Designing a nanobody against ribosomal protein uL11

A lone methionine, on a strand among loops and helices, marks the site studied here on large ribosomal subunit protein uL11 from Streptococcus pneumoniae. The binder is a nanobody, whose recognition loops are called CDR1, CDR2 and CDR3. Every structure and binding effect below is computed, and none is measured.

Target sequence: MAKKVEKLVKLQIPAGKATPAPPVGPALGQAGINIMGFTKEFNARTADQAGMIIPVVISVYEDKSFTFVTKTPPAAVLLKKAAGVEKGSGTPNKTKVATVTRAQVQEIAETKMPDLNAANVESAMRMIEGTARSMGFTVVD

Starting binder: QLQLVESGGGLVQAGGSMRLSCAASRNVILHTVGWHRQAPGKQRELVAKIGFDETYYADSVKGRFTISRDNTKNTVYLQMNSLKVEDTAVYYCAAYNPFLKKDYWGQGTQVTVSS

This is the structural model for those sequences.
């Protein structure tokens, strides 16, 4: 009874705003699945997350049916929002890279726990802090 | 857990202005935050909501109310201008984390608009 997964398609899509346009349409068209069916269901499931970029993993089965799961936004995206650098610019900070607080890191870690392989919040926070530092952010108390 | 405390309510004359504040005990950058109101004898209704890139306003308040957030202070504001007697209600702040599917509510602040 279990269907065999023929391939996986991984995308990042703005919540509530999947369309048949690239990159979604070509990626799904190559997989042979119903593009409009996917976009309608994805947009319905992610409507409450509008404004975020949502990672999605789509399982395509032998009969060309599909399922998908959404993930929490990438840590880098959440850190940029916490630091206030994601909007209106695209330019690096002038004198100092942006800062994030450990309280913000904790909020991100707690939100991402379902997607992380961390045993507890403290370990998740270390992972998020590592990402912040690799992005050039300063982590403050 | 996340606690929300509303402030800024009180008595104001019709046509006047008032600003409500919702102070959060933790960072709310990953939350959609909104203001709801409940007038006597009526159901609670959403008034305004600020999400990640979007805002929403009920038709009854469009052009008069403005929602904003200051993430450095973990505070969300509702600026209410051109107030009418029918804006009289208890105003509640609510926050929703759509990734954890958890919502949080404040205890409310009374706004009374006199004619």

Residues are numbered sequentially along each chain, not by an antibody scheme. Every swap is made in the binder, and each round starts from the running best.

1. I29L, L30T and D53Q come together. Binder Ile29 touches target Ala82, and binder Leu30 nestles among target Leu78, Glu107, Ile108 and Thr111. Binder Asp53 meets target Gly51 and forms salt bridges with Lys81 and Lys87, near Glu86. Is predicted binding better or worse than at the start? Far worse. No reliable pose emerges. Small, polar threonine may fill leucine's largely nonpolar niche poorly, though removing the aspartate's charge could also matter.

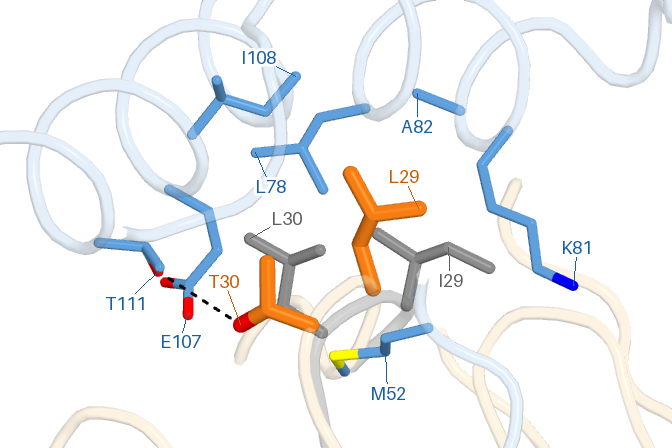
L30T and I29L near target Leu78, Ala82 and Ile108, with old side chains gray, new ones orange and target residues blue. Dashes in these pictures mark polar contacts in a single prediction; a bond that most other predictions lack is treated as absent in the text.

2. R26N replaces an arginine salt-bridged to target Glu107 and Glu110, and L30N replaces the leucine lying against the target's helices. Will the binder engage more strongly? No, far less strongly in the prediction. Its placement becomes uncertain, plausibly because asparagine supplies neither the positive charge nor the greasy surface of the residues it replaces.

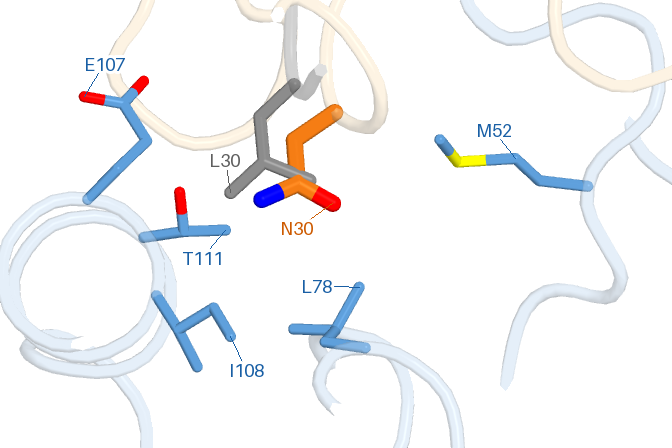
L30N beside target Leu78, Glu107, Ile108 and Thr111.

3. In CDR1, binder Ile29 rests on target Ala82, and binder Thr32 grazes target Asp48. Is the binder improved by I29F and T32N? It appears so: predicted binding improves, and both swaps are carried forward. Binder Phe29 spans target Ala82, Gln104, Glu107 and Ile108, while binder Asn32 hydrogen-bonds to the backbone of target Asp48. The ring's reach, the amide's bond or both may account for the gain.

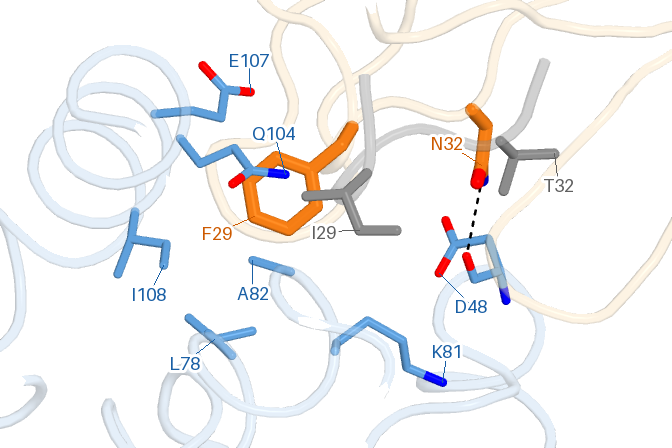
I29F and T32N with target Asp48, Ala82, Gln104, Glu107 and Ile108.

4. Binder Asn27 touches target Ala103, and Phe99 in CDR3 lies against target Gln49, Met52, Pro73 and Thr111. Do N27D and F99L leave binding better or worse than the running best? Worse, as modelled. Binder Asp27 hydrogen-bonds to target Gln104, but Leu99 falls short of target Met52. The lost ring may be responsible, or the added negative charge near an acidic helix.

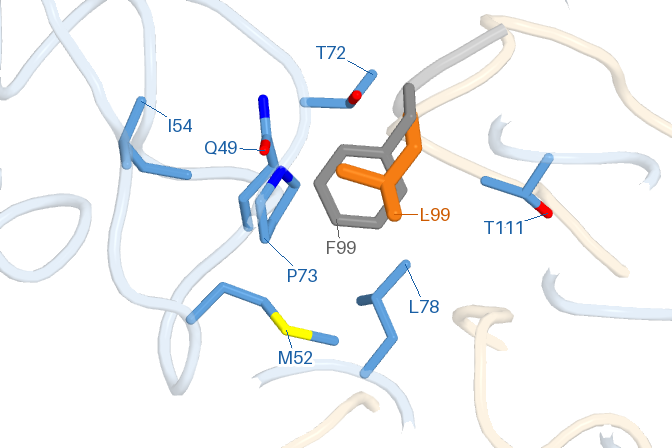
F99L among target Gln49, Met52, Pro73 and Thr111.

5. F29S, P98L and F99Y alter the binder's ring on the target helices, its proline against target Asp48 and Gln49, and its ring on target Met52. Will it hold the target more strongly? No, predicted binding is far weaker. With no dependable pose, the cause is open: serine offers little packing surface, leucine frees a backbone that proline restrains, and tyrosine brings a hydroxyl that may lack a partner.

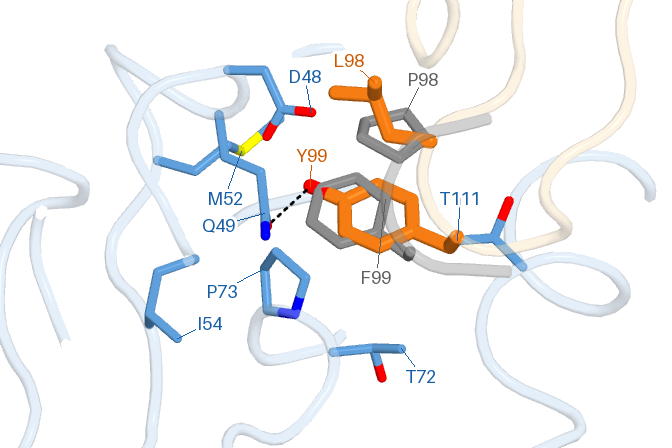
F99Y and P98L near target Asp48, Gln49, Met52 and Pro73.

6. Binder Phe29 covers the patch around target Ala82 and Ile108, and binder His31 hydrogen-bonds to target Glu107. Do F29D and H31I improve the design? It appears not; computed binding worsens sharply. The binder finds no convincing position. Aspartate probably suits a partly nonpolar patch beside a glutamate badly, and isoleucine's side chain cannot hydrogen-bond.

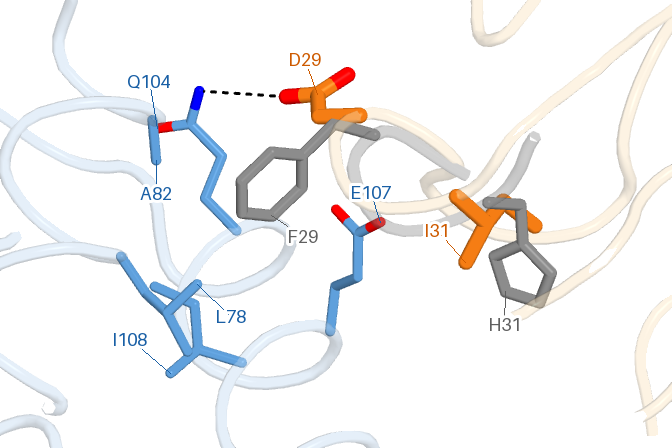
F29D and H31I with target Ala82, Glu107 and Ile108.

7. R26D, L30H and P98Q replace the binder's arginine paired with target Glu107 and Glu110, its leucine against target Ile108, and its proline on target Asp48 and Gln49. Is binding expected to be better or worse? Far worse. The pose is too uncertain to interpret, but charge repulsion is a reasonable suspect, as is a polar ring in leucine's place.

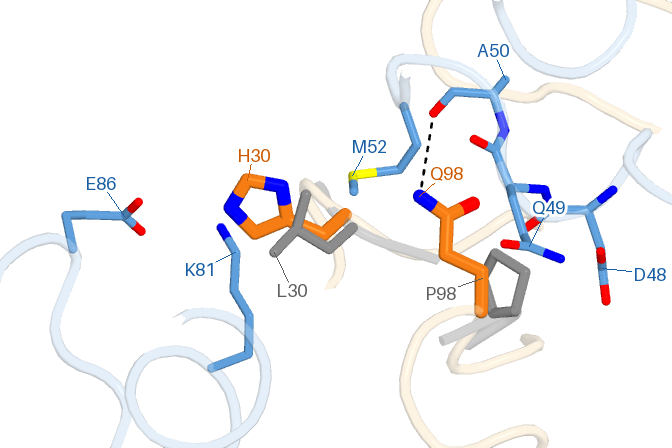
L30H and P98Q, with the old binder laid onto the new pose, near target Asp48, Gln49, Met52 and Lys81.

8. Binder His31 bonds to target Glu107, binder Glu54 leans on target Ala50, and binder Phe99 reaches target Met52. Will H31N, E54Y and F99T tighten the grip? No, it is predicted to loosen. Asn31 keeps the hydrogen bond, while Tyr54 finds no lasting partner. Binder Thr99 bonds to target Gln49 and touches Thr72, Pro73 and Thr111, but misses Met52. The echo of round 4 suggests that the ring matters, although neither round isolates it.

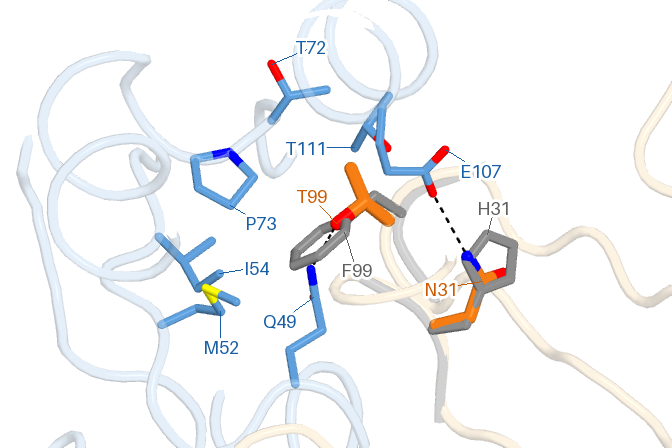
F99T and H31N with target Gln49, Met52, Pro73 and Glu107.

9. Binder Val28 only brushes target Glu107, whereas its neighbour Phe29 spreads across the target helices. Is the binder improved by V28I and F29V? It appears not; predicted binding hardly changes, and the running best stays. Ile28 makes no stable contact, and Val29 touches only target Ala82. Contacts regained elsewhere, including a hydrogen bond from binder Tyr96 to target Asp48, may compensate for the smaller side chain.

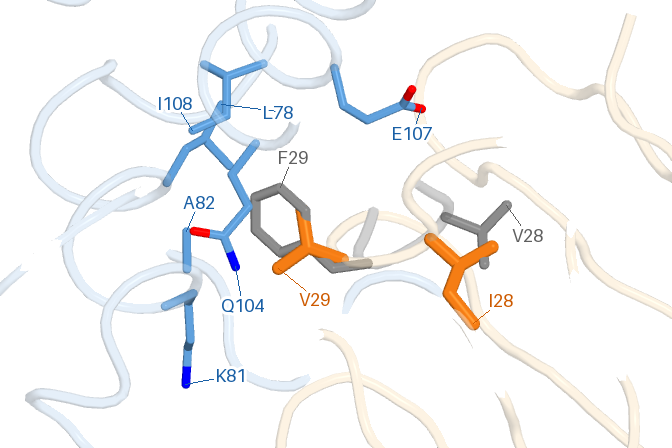
F29V and V28I near target Ala82, Gln104, Glu107 and Ile108.

10. In the running best, Tyr96 of CDR3 scarcely reaches target Asp48. Does Y96R leave binding better or worse? Better, by the prediction, and this becomes the running best. Binder Arg96 forms a salt bridge with that aspartate. As the only swap, it earns the credit, probably because a long, positive side chain complements the acidic loop better than a neutral ring does.

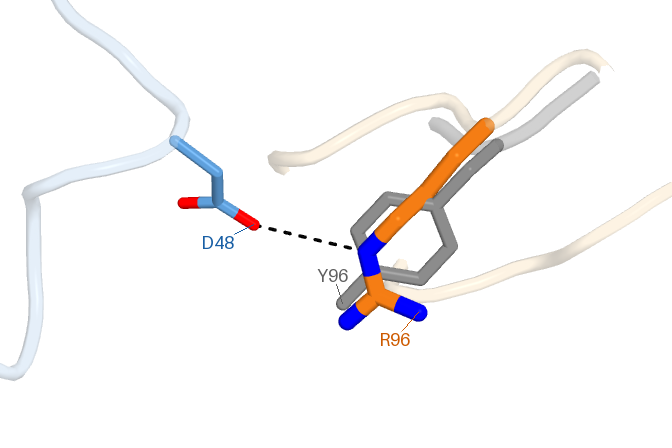
Y96R beside target Asp48.

11. Binder Glu54 lies against target Ala50, and binder Asn97 hydrogen-bonds to target Thr111. Will E54N and N97H let the binder engage more strongly? No, less strongly, as computed. His97 keeps the bond and adds packing on the threonine, but Asn54 only skims the alanine. Binder Phe29 also loses touch with target Gln104 and Glu107, so these losses may outweigh the local gain.

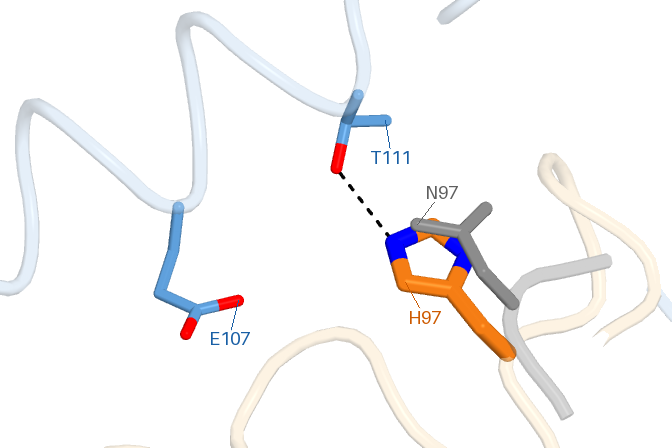
N97H with target Glu107 and Thr111.

12. Binder Phe29 now touches target Lys81, Ala82, Gln104, Glu107 and Ile108, and binder Glu54 still meets target Ala50. Are F29I and E54D an improvement? It appears not; modelled binding worsens. Ile29 rests on target Ala82 and bonds through its backbone to Glu107, while Asp54 hardly reaches the alanine. Binder Arg26 also loses its salt bridge to target Glu107. Since valine is tolerated in round 9, smaller size at position 29 is an incomplete explanation.

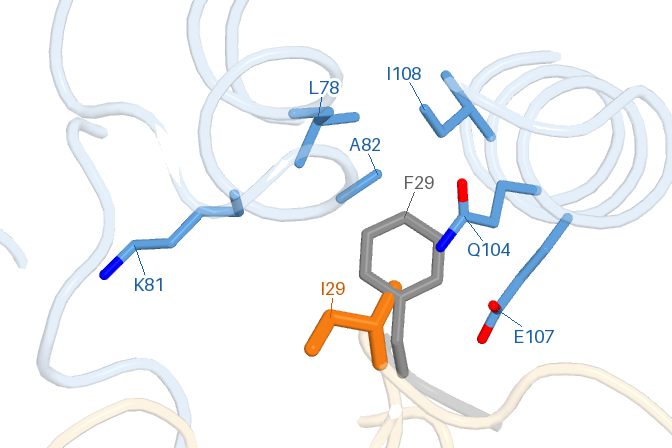
F29I among target Lys81, Ala82, Gln104, Glu107 and Ile108.

13. F29V removes the same ring from the target helices, and N32L removes the amide bonded to the backbone of target Asp48. Is binding better or worse than the running best? Neither; it is predicted to be about equal, and the swaps are not kept. Binder Val29 touches target Lys81 and Ala82, with a backbone hydrogen bond to Glu107. Binder Leu32 settles against target Asp48, so new contacts may offset the lost ones.

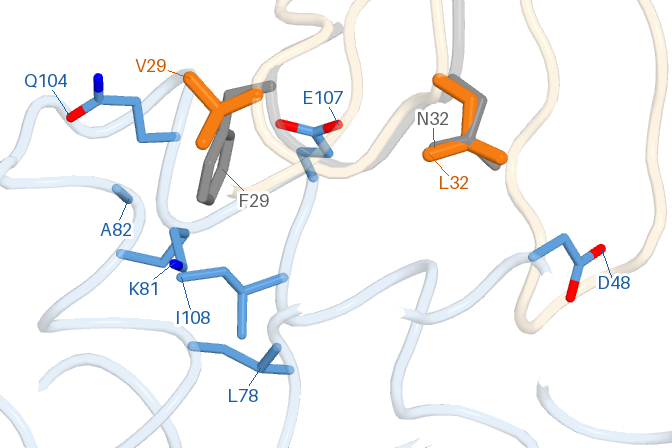
F29V and N32L with target Asp48, Lys81, Ala82 and Glu107.

14. Binder His31 and Asn97 hydrogen-bond to target Glu107 and Thr111 respectively, and binder Glu54 touches target Ala50. Will H31Y, E54N and N97H strengthen binding? Yes, in the prediction, and all three are carried forward. His97 both bonds to and presses against the threonine, while Tyr31 and Asn54 merely graze their partners. Only H31Y separates this design from round 11, so it makes the difference in this setting. Its own contacts do not explain why, though binder Phe99 newly reaches target Ile54, hinting at an indirect effect.

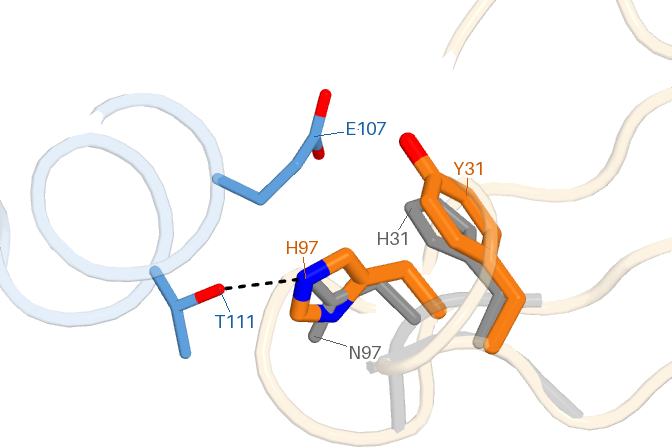
N97H and H31Y near target Glu107 and Thr111.

15. Binder Asn32 bonds to the backbone of target Asp48, binder Asn54 skims target Ala50, and binder His97 sits against target Thr111. Is the design improved by N32H, N54I and H97Q? It appears not; predicted binding weakens. Ile54 gains packing on target Ala50 and Gly51, but His32 lacks the backbone bond, and Gln97 retains only its hydrogen bond. The losses may exceed the gain, though no swap can be singled out.

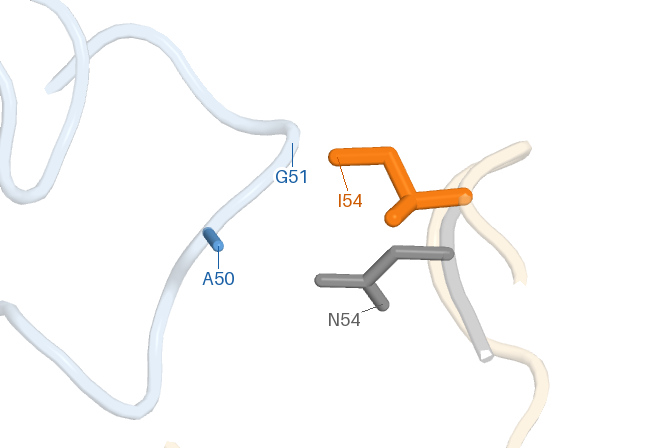
N54I beside target Ala50 and Gly51.

16. F29I, N32T and H97N restore starting residues where the binder meets the target's helical patch, Asp48 backbone and Thr111, respectively. Does binding come out better or worse? Worse, as computed. Binder Ile29 and Thr32 make only glancing contact, and Asn97 keeps its hydrogen bond without the packing. A looser fit across these sites is the likely cause.

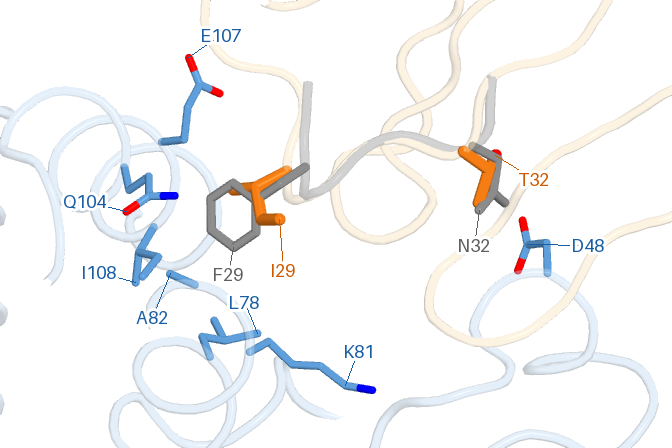
F29I and N32T with target Asp48, Lys81, Ala82 and Glu107.

17. Binder His97 lies against target Thr111 and hydrogen-bonds to it. Will H97Y let the binder engage more strongly? No, it is expected to engage far less strongly. Tyr97 keeps both kinds of contact, but binder Leu30 parts from target Glu107 and Ile108 while gaining Leu78, and binder Pro98 loses its backbone bond to target Gln49. The larger ring may unsettle the surrounding interface.

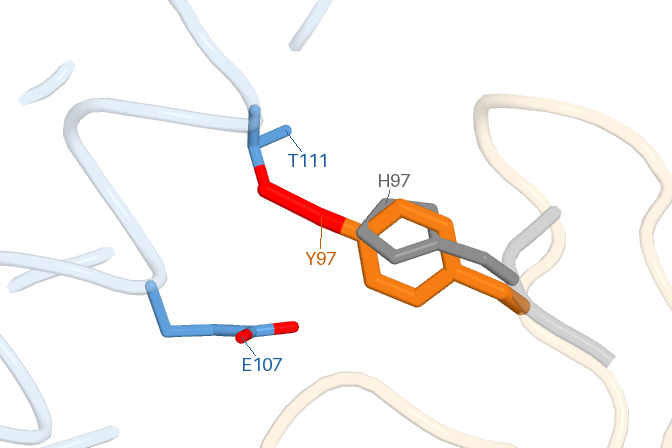
H97Y beside target Glu107 and Thr111.

18. Asn54 in the binder's CDR2 makes only faint contact with target Ala50. Is the binder improved by N54G? It appears not; predicted binding falls steeply. Gly54 has no persistent contact, binder Phe52 trades target Gln49 for Lys81, and binder Phe29 leaves that lysine. So faint an original contact cannot readily explain the drop; glycine's flexibility may let the loop change shape.

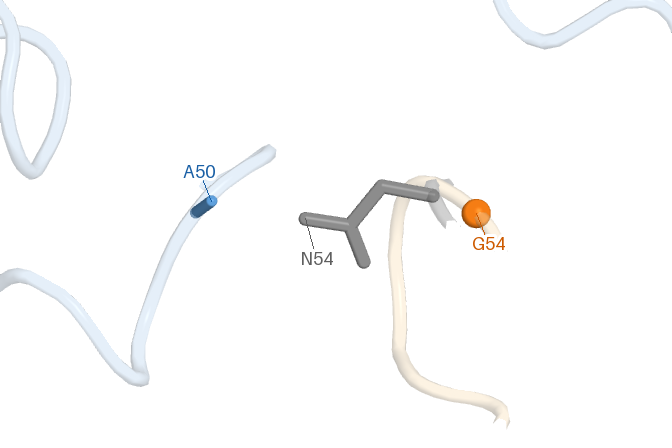
N54G near target Ala50.

The overall best is the design from round 14, predicted to bind far better than the start and with a confidently modelled interface. It carries I29F, H31Y, T32N, E54N, Y96R and N97H.

Final binder: QLQLVESGGGLVQAGGSMRLSCAASRNVFLYNVGWHRQAPGKQRELVAKIGFDNTYYADSVKGRFTISRDNTKNTVYLQMNSLKVEDTAVYYCAARHPFLKKDYWGQGTQVTVSS

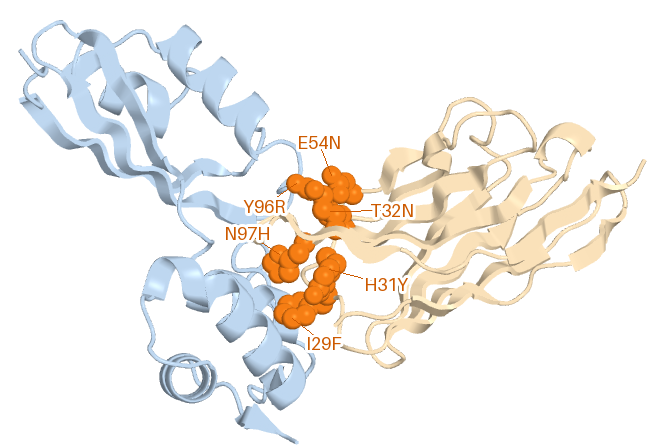
The whole final complex, with the target pale blue, the binder pale orange and side chains that differ from the start as orange spheres.

The predictions favor positive charge opposite the target's acidic residues. Binder Arg96 and Lys101 pair with target Asp48, and binder Arg26 pairs with target Glu107 and Glu110. Arg96 has the clearest support, because its swap is tested alone.

They also favor nonpolar packing: binder Leu30 against target Ile108 and Thr111, binder Phe99 against target Met52, Ile54 and Pro73, and the binder's Pro98 and Leu100 on either side of that ring. At binder position 29, phenylalanine covers the helices most broadly, although designs with valine fare about as well. Among the binder's polar residues, Asn32 bonds to the target's backbone but seems replaceable by leucine, while His97 and Asn54 are favored in company with Tyr31.

The clearest things to avoid in the binder are tyrosine at 97 and glycine at 54, each enough to cause a large predicted loss. On the less direct evidence of combined swaps, the predictions also disfavor polar side chains at 29 or 30, and giving up Arg26, Pro98 or Phe99.